The target is the small ribosomal subunit protein bS18 from Nitrobacter winogradskyi.

Target sequence: MADAGARRPFFRRRKTCPFTGANAPKIDYKDSKLLMRYVSERGKIVPSRITAVSAKKQRELARAVKRARFLGLLPYVIR

The binder is an antibody Fv, numbered sequentially along each chain, and it starts as: VH: QVQLQQSGPRLVRPSQTLSLTCAISGDSVGSELAIWSWIRQSPSRGLEWLGRTVLLEKWENKYAVSVESRITVNPDTSRNQFTLQLNSVTPEDTALYYCARIALPEDSDDRYFYWGQGTLVTVSS VL: QSALTQPASVSGSPGQSITISCTGTSSDVGGGNDVHWYQQHPDKAPKVLLYEDNKLYSGVSSRFSGSKSGNTASLTISGLQAEDQADYHCQSRDSGGEWVFGGGTKLTVL

This is the structural model for those sequences.
Amino acid sequence: MADAGARRPFFRRRKTCPFTGANAPKIDYKDSKLLMRYVSERGKIVPSRITAVSAKKQRELARAVKRARFLGLLPYVIR
Amino acid sequence: QVQLQQSGPRLVRPSQTLSLTCAISGDSVGSELAIWSWIRQSPSRGLEWLGRTVLLEKWENKYAVSVESRITVNPDTSRNQFTLQLNSVTPEDTALYYCARIALPEDSDDRYFYWGQGTLVTVSS
Amino acid sequence: QSALTQPASVSGSPGQSITISCTGTSSDVGGGNDVHWYQQHPDKAPKVLLYEDNKLYSGVSSRFSGSKSGNTASLTISGLQAEDQADYHCQSRDSGGEWVFGGGTKLTVL
Repeated sequence: MADAGARRPFFRRRKTCPFTGANAPKIDYKDSKLLMRYVSERGKIVPSRITAVSAKKQRELARAVKRARFLGLLPYVIR
Repeated sequence: QVQLQQSGPRLVRPSQTLSLTCAISGDSVGSELAIWSWIRQSPSRGLEWLGRTVLLEKWENKYAVSVESRITVNPDTSRNQFTLQLNSVTPEDTALYYCARIALPEDSDDRYFYWGQGTLVTVSS
Repeated sequence: QSALTQPASVSGSPGQSITISCTGTSSDVGGGNDVHWYQQHPDKAPKVLLYEDNKLYSGVSSRFSGSKSGNTASLTISGLQAEDQADYHCQSRDSGGEWVFGGGTKLTVL
């Protein structure tokens, strides 16, 4: 089961990376709302097999989450 | 190489404001992904974090609950420094005060840690 | 009243290995928050030894190592040397983002 956690319902299974394309949102460590959509309630980044995030964008997302946590913008554990 | 140089009075009277300055060389106080903190150390309480400032869209502060009603941390980009103000001091505020910088450089996952040399502040009549 | 619990003192002889514990709660160490370790010699500012649980800071001997399990982090010093005699502090963050320190451990090298 591809469950992201109790605070967020299941991601719909996607066929393409949500961060590629002309209107794709930018991965920004200051944008905690965006990052929270890709972090489970246990504080782990949701696997790319669930989000369809590309390998390149998954690395960018991980880096952004790490920076947000470093600055205190994003908790390690949401519960 | 980053260095933090502290300055300020060593003796402060009860009820007055303790003011300390941390001057920065080798970096800008406005640099991205840097946390500028004040920590104090006493025999009875050990190391105690007081608060910090960070530059996001604007300067944002966070203070320890124990001092939040009395503390202000101010960055000063024109002088490249940041300051501590602690109001209404008592002898219990006697401690060795440190400024510190922890940074995560834009191109690195490594942390960079720097501490000032420390300033012993005595609060007494 | 430190948020993280460390033994007040530890001792060992040159060449031995020693371990210093740092125990918190599910809201800090047990919540996955990073643990940093600092060494402090008399009259000196603390200096970082390890960051993010087990990462060795630049210029620090590989005799220092770290681990974390549950609510407890550990600093291990192998091949103990006289210069290791110092105070050791652990530090993490609580769920609110405040820094929390251990009470410190005085290491005596016999």

The site on the target combines helical residues (Arg63, Lys66, Arg67, Arg69, Phe70 and Leu71) with loop residues (Tyr29, Lys30, Gly72, Leu73, Tyr76 and Val77), a mix of positive charge and hydrophobic surface. All structures here are computed, and each effect comes from comparing predicted interfaces, with nothing measured.

The first step applies light-chain D34W/R93V to the starting design. Asp34 grazes target Tyr76, and Arg93 hydrogen-bonds to the backbone of target Arg69 and Phe70. With these edits, the binder's predicted hold on the target loosens sharply. The complex can no longer be placed reliably, so contacts offer no explanation, and neither edit can be blamed alone. The starting design remains the current lead.

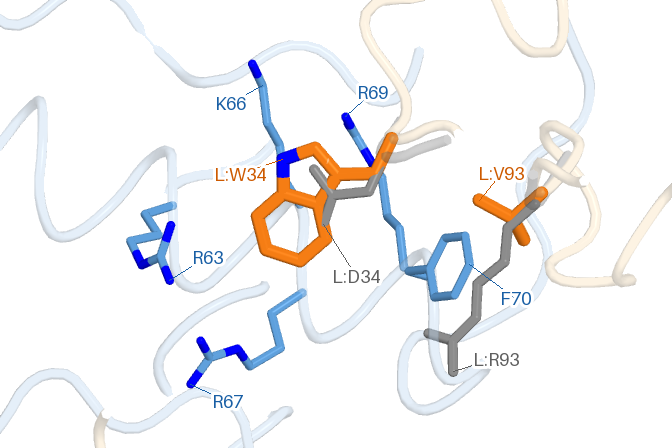
Light-chain D34W/R93V near target Arg63, Lys66, Arg67, Arg69 and Phe70, with the old binder laid onto the new pose, old side chains in gray, new ones in orange and target residues in blue. Only one of the repeated predictions is pictured each time, with dashes for its possible hydrogen bonds; only those that persist from model to model count as bonds in the text.

Next comes heavy-chain L33W/L56W/E106W. Leu33 rests against target Tyr29, Arg67 and Leu71, and Leu56 against target Leu73. Glu106 has backbone hydrogen bonds to target Arg63 and Arg67 and a salt bridge to the latter. This variant, set against the current lead, is predicted to be a far weaker binder and is dropped. No dependable pose emerges; three tryptophans may be more bulk than the interface can house.

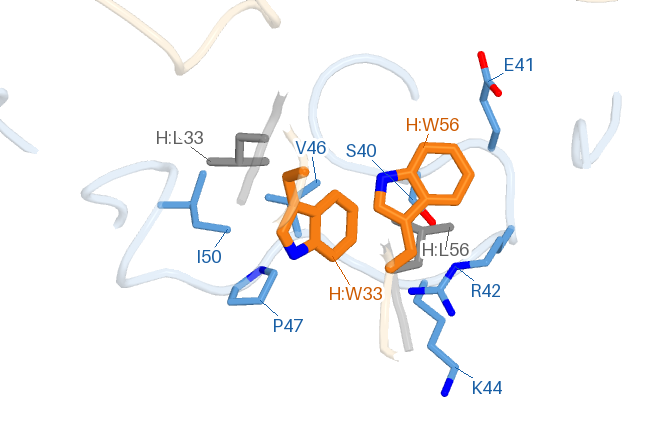
Heavy-chain L33W/L56W, with the old binder overlaid on the new pose, beside target Ser40, Glu41, Arg42, Lys44, Val46, Pro47 and Ile50.

Heavy-chain I35E/E106N/D109E changes Glu106 again, along with Ile35, which lies against target Phe70 and Leu71, and Asp109, which pairs with target Arg63. The prediction against the current lead: weaker. The pose shifts, Glu35 and Asn106 only skim the target, and Glu109 has no steady partner. A carboxylate is costly to strip of water, so placing one by the hydrophobic patch plausibly contributes. The edits are discarded.

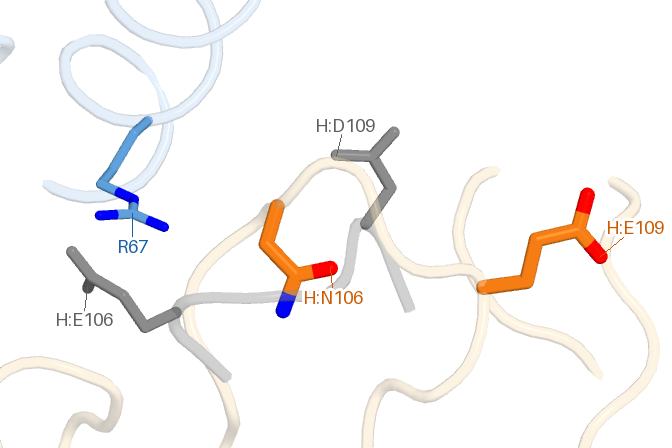
Heavy-chain E106N/D109E near target Arg67, with the old binder overlaid on the new pose.

Heavy-chain A103F/E106Q is tried with light-chain N33M. Ala103 brushes target Phe70, Glu106 holds the same target arginines, and Asn33 leans on target Tyr76. These edits probably make no difference to modelled binding and are not kept. The pose moves again, Phe103 still only brushes the target ring, Gln106 makes faint contact, and Met33 has no steady partner. New packing by heavy-chain Val54 and Leu56 may offset the losses.

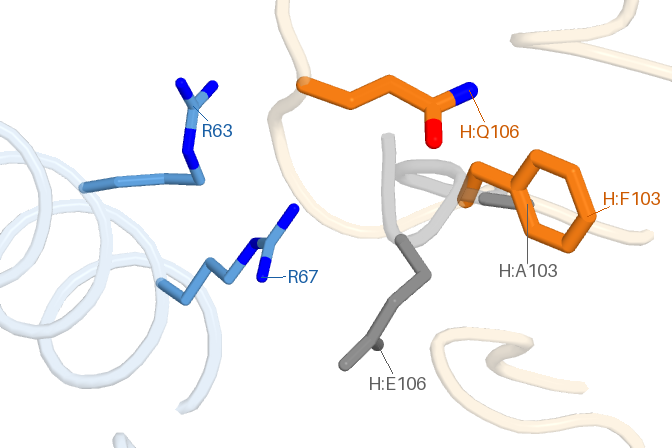
Heavy-chain A103F/E106Q near target Arg63 and Arg67, with the old binder overlaid on the new pose.

The next step joins heavy-chain E57D/R111Y with light-chain G96S. Glu57 forms a salt bridge with target Lys30, Arg111 lies against target Phe70, and Gly96 has no lasting contact. When introduced into this binder, the edits improve predicted binding, and the variant becomes the current lead. Asp57 keeps the bridge, Tyr111 keeps the ring contact, and Ser96 stays unengaged. Heavy-chain Val54 and Leu104 gain packing with target Leu71 and Lys66, respectively. Removing a positive charge beside a basic helix may help, though that edit is not isolated.

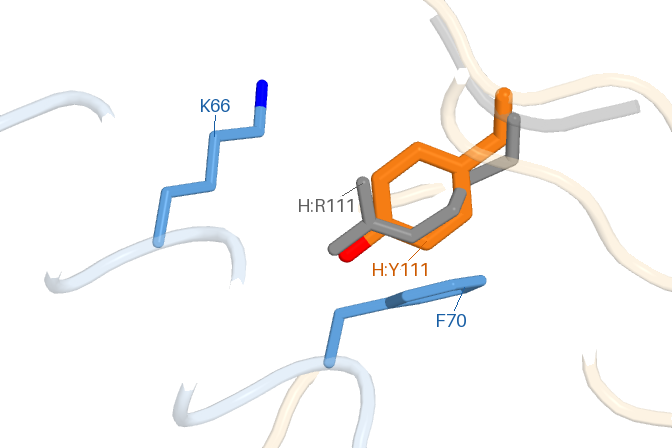
Heavy-chain R111Y with target Lys66 and Phe70.

Heavy-chain A103R/P105D/D109G alters CDR-H3, where Ala103 grazes target Phe70, and Pro105 and Asp109 make backbone hydrogen bonds to target Arg67 and Lys66, respectively. With these edits, the modelled hold loosens, so they are set aside. Both bonds disappear, Arg103 adds no firm contact, and heavy-chain Glu32 loses its bonds to target Tyr29 and Lys30. Those polar losses may account for the decline.

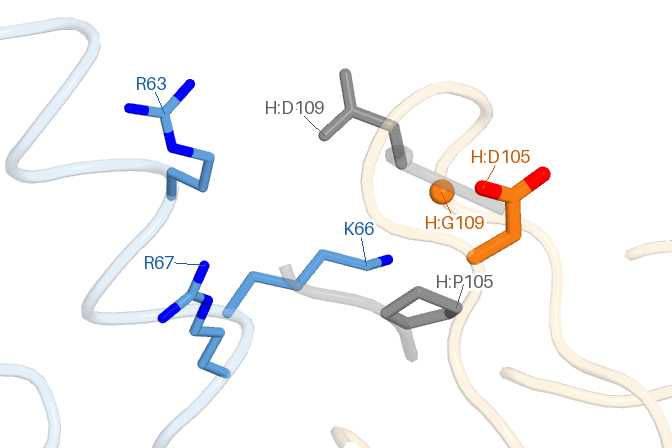
Heavy-chain P105D/D109G with target Arg63, Lys66 and Arg67.

Heavy-chain P105D/Y111L follows, with light-chain D34P. Pro105 has its backbone bond to target Arg67, Tyr111 covers target Phe70, and Asp34 now hydrogen-bonds to target Tyr76. This variant is predicted to be a slightly stronger binder than the current lead and replaces it. Asp105 has no steady contact, but Leu111 stays on target Phe70 and Pro34 settles against target Tyr76. Compact nonpolar side chains may suit these rings well enough to outweigh the lost bonds.

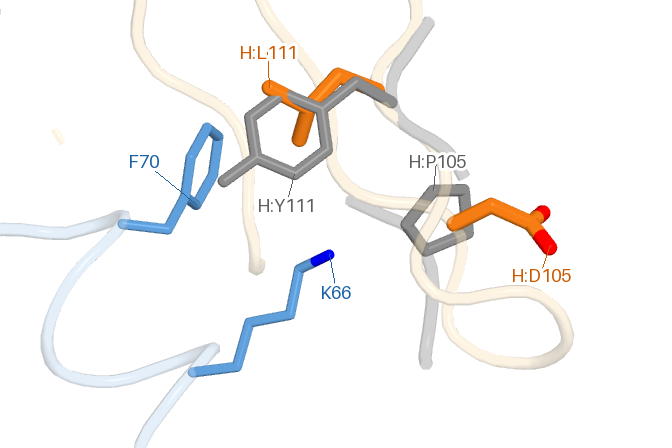
Heavy-chain P105D/Y111L with target Lys66 and Phe70.

Heavy-chain A34Y/D57Q comes with light-chain G32Y. Ala34 skims target Phe70 and Leu71, Asp57 bridges to target Lys30, and Gly32 skims target Tyr76 and Val77. Computed binding against the current lead: weaker. Tyr32 reaches target Val77, but Tyr34 gains nothing and Gln57 gives up the salt bridge, a plausible source of the loss. None is retained.

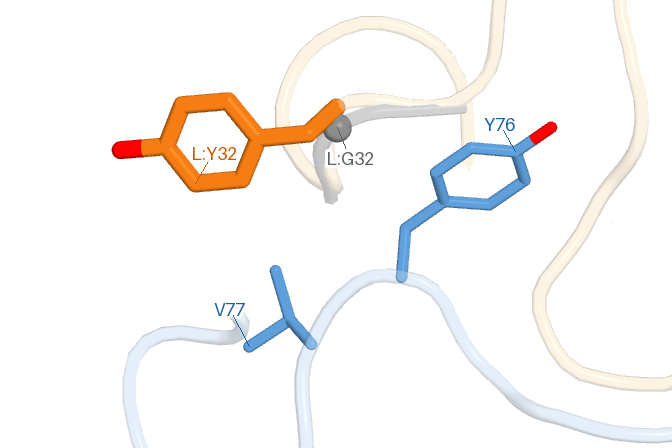
Light-chain G32Y with target Tyr76 and Val77.

Heavy-chain A34V/I102V is paired with light-chain R93L. Ala34 is marginal as before, Ile102 presses on target Phe70, and Arg93 bonds to the backbone of target Arg69 and Phe70. The edits probably leave predicted binding as it is, and the lead stands. Val102 retains the ring contact, while Leu93 trades hydrogen bonds for packing with target Tyr76, apparently an even exchange.

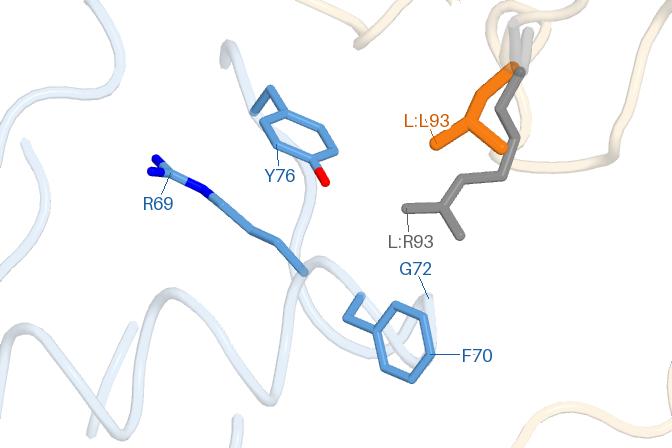
Light-chain R93L with target Arg69, Phe70, Gly72 and Tyr76.

Heavy-chain E106K/D109G replaces two acids. Glu106 makes backbone hydrogen bonds to target Arg63 and Arg67. Asp109 bridges to target Arg63 and meets target Lys66 through packing and a backbone bond. When introduced, the pair slightly improves predicted binding and is carried forward. Lys106 and Gly109 keep backbone bonds to target Arg67 and Lys66, which need no acidic side chain. The contacts do not explain the gain, since a salt bridge is lost.

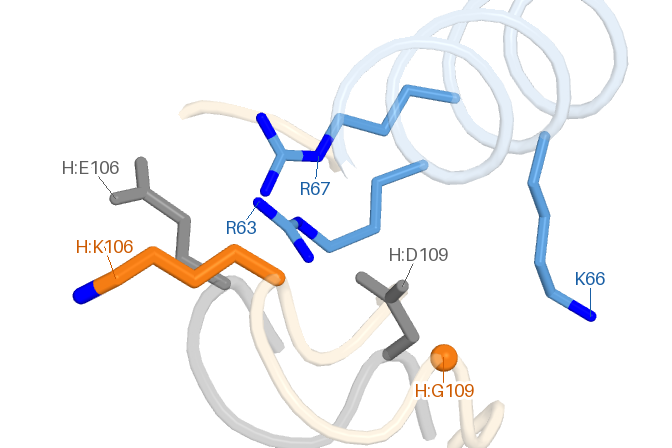
Heavy-chain E106K/D109G with target Arg63, Lys66 and Arg67.

Heavy-chain I102V/L111Y is combined with light-chain G97F. Ile102 and Leu111 both touch target Phe70, while Gly97 has no regular partner. With these edits, the computed hold is essentially unchanged, and they are not adopted. Val102 and Tyr111 stay on the ring, and Phe97 spreads over target Gly72, Leu74 and Pro75. The added contact brings no evident net benefit.

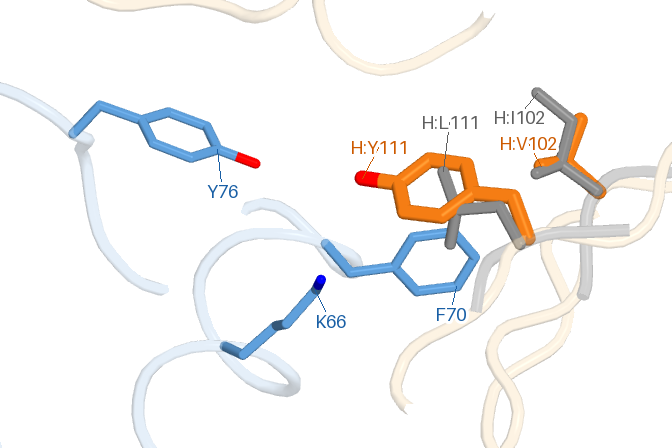
Heavy-chain I102V/L111Y with target Lys66, Phe70 and Tyr76.

Another step pairs heavy-chain V54I/I102V with light-chain R93S. Val54 sits against target Leu71, Ile102 against target Phe70, and Arg93 bonds to the backbone of target Arg69. The variant is modelled as an equivalent binder to the current lead, which stays. Ile54 and Val102 preserve their packing, while Ser93 has no steady contact, suggesting that the arginine's bond is dispensable.

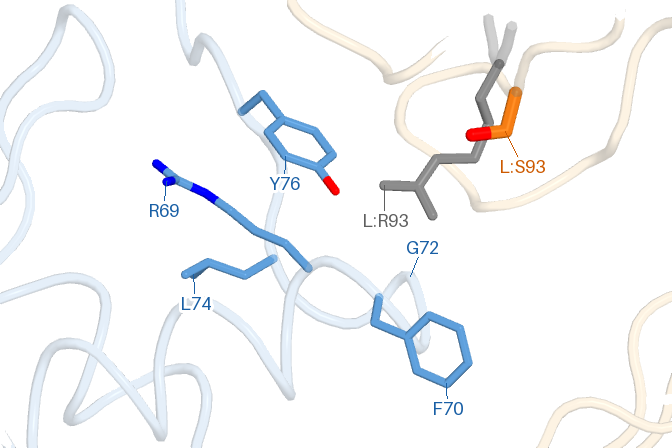
Light-chain R93S with target Arg69, Phe70, Gly72, Leu74 and Tyr76.

Heavy-chain G30S/A34V changes Gly30, which lacks a stable contact, and Ala34, which grazes target Phe70 and Leu71. The prediction against the current lead: equivalent. Ser30 and Val34 engage no more than their predecessors, probably because they are peripheral, and neither is kept.

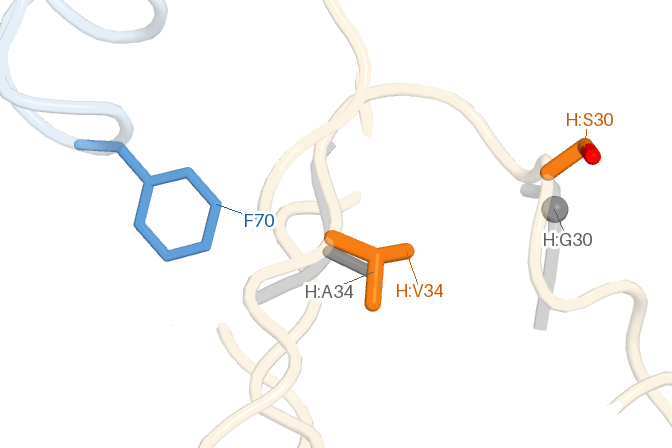
Heavy-chain G30S/A34V with target Phe70.

Light-chain G31I/G32M/E52Y replaces two glycines that brush target Tyr76 and Val77, and a glutamate that pairs with target Lys66. It probably makes no difference to computed binding and is left behind. Ile31 finds no steady partner, Met32 lies against both target loop residues, and Tyr52 rests on the target lysine. New packing may balance the lost salt bridge.

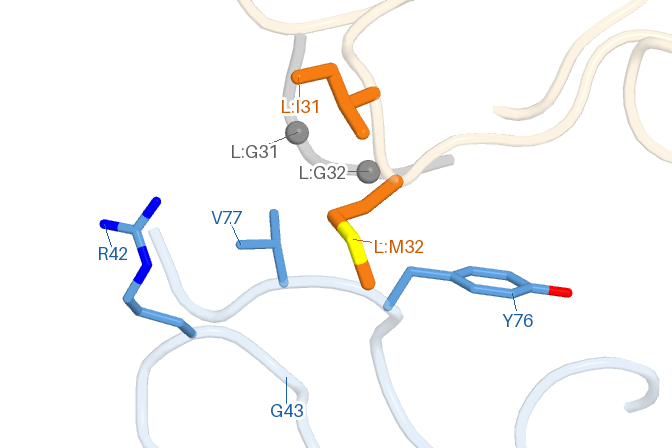
Light-chain G31I/G32M with target Arg42, Gly43, Tyr76 and Val77.

Heavy-chain I35M/L111Y is tried with light-chain N33I. Ile35 and Leu111 contact target Phe70, and Asn33 now only skims target Tyr76. When introduced, these edits impair predicted binding and are dropped. Met35 and Tyr111 still meet target Phe70, and Ile33 gains packing with target Tyr76, but heavy-chain Val54 and light-chain Arg93 lose contacts. Since Tyr111 is tolerated in earlier variants, the loss of branched Ile35 is a suspect, though Ile33 cannot be excluded.

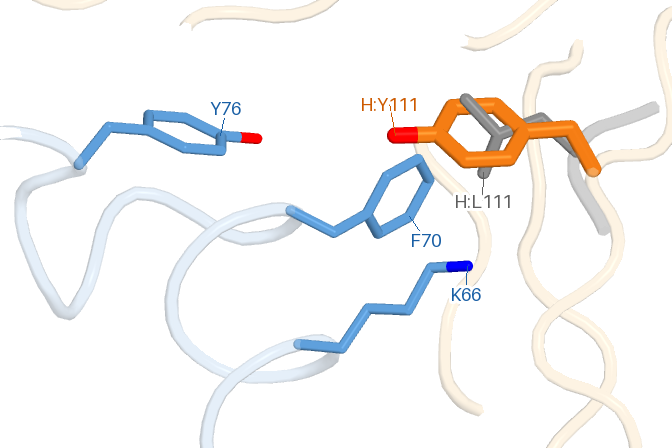
Heavy-chain L111Y with target Lys66, Phe70 and Tyr76.

Heavy-chain D57E/I102K/G109D edits Asp57, bridged to target Lys30, Ile102, against target Phe70, and Gly109, backbone-bonded to target Lys66. With it, the predicted hold loosens slightly, and the lead stands. Asp109 adds packing and a salt bridge to target Arg67. Glu57 keeps its bridge but approaches target Asp28, and Lys102 brings a charged side chain against target Phe70. Repulsion and partly buried charge may outweigh the gains.

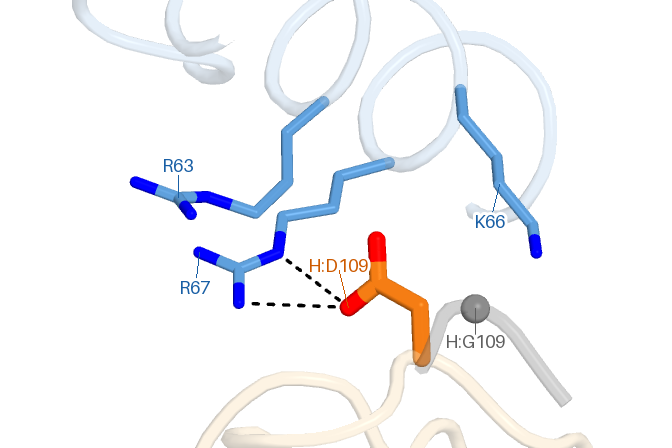
Heavy-chain G109D with target Arg63, Lys66 and Arg67.

Heavy-chain I102V/A103R changes Ile102, which presses on target Phe70, and Ala103, which grazes it. Set against the current lead, the variant is expected to be an equivalent binder and is not taken up. Both contacts persist much as before, so the arginine probably lies outside the close packing.

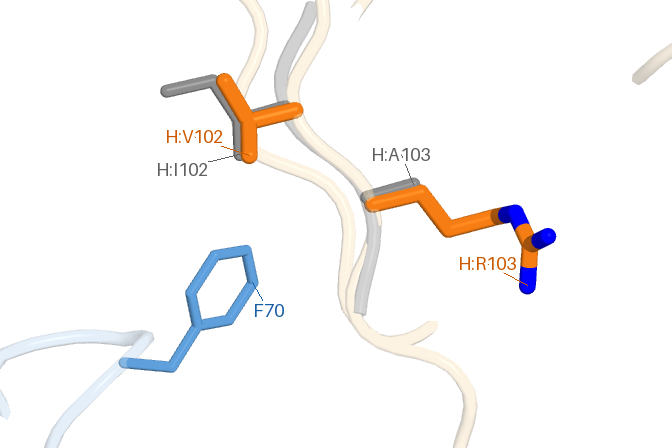
Heavy-chain I102V/A103R with target Phe70.

Heavy-chain V54M/I102L comes with light-chain R93E. The old residues touch target Leu71, Phe70 and the Arg69 backbone, respectively. Modelled binding against the current lead: equivalent, so the edits are not kept. Met54 and Leu102 hold the same partners, and Glu93 only brushes target Tyr76. Both heavy-chain positions appear to accept several nonpolar shapes.

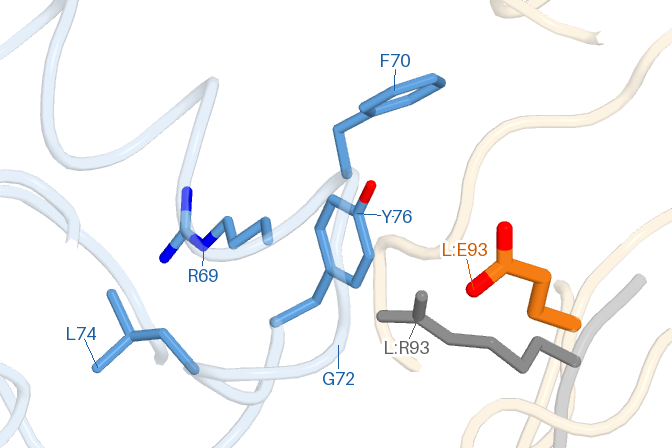
Light-chain R93E with target Arg69, Phe70, Gly72, Leu74 and Tyr76.

The best design overall carries heavy-chain E57D/P105D/E106K/D109G/R111L and light-chain D34P/G96S. It is predicted to bind far better than the start, with a confidently modelled interface.

Final sequence: VH: QVQLQQSGPRLVRPSQTLSLTCAISGDSVGSELAIWSWIRQSPSRGLEWLGRTVLLDKWENKYAVSVESRITVNPDTSRNQFTLQLNSVTPEDTALYYCARIALDKDSGDLYFYWGQGTLVTVSS VL: QSALTQPASVSGSPGQSITISCTGTSSDVGGGNPVHWYQQHPDKAPKVLLYEDNKLYSGVSSRFSGSKSGNTASLTISGLQAEDQADYHCQSRDSSGEWVFGGGTKLTVL

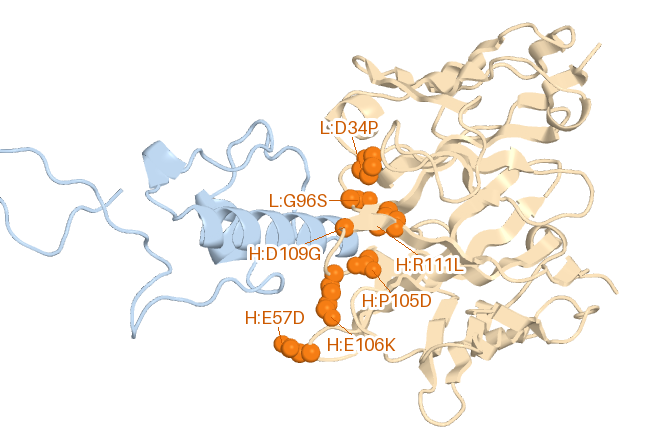
The whole final complex, with the target in pale blue, the binder in pale orange and side chains that differ from the start as orange spheres.

The predictions favor a nonpolar cradle for target Phe70, formed by heavy-chain Ile35, Ile102, Leu104 and Leu111. Position 102 also accepts valine or leucine, and position 111 can take tyrosine. Isoleucine is the safest choice at 35, since both variants that replace it fare worse, though each carries other edits. Nonpolar packing continues with heavy-chain Leu33 on target Tyr29 and Arg67, heavy-chain Val54 on target Leu71, heavy-chain Leu56 on target Leu73, and light-chain Pro34 on target Tyr76.

Around that core, the models favor acids facing target Lys30, at heavy-chain Glu32 and Asp57, and backbone hydrogen bonds from heavy-chain positions 106 and 109 to target Arg67 and Lys66. The basic helix does not appear to need an acid for every charge, and light-chain position 93 tolerates leucine, serine or glutamate. With the caution that the edits come in groups, the predictions argue against charge at heavy-chain 35 or 102, against removing the acid at heavy-chain 57, and against loading the interface with tryptophan.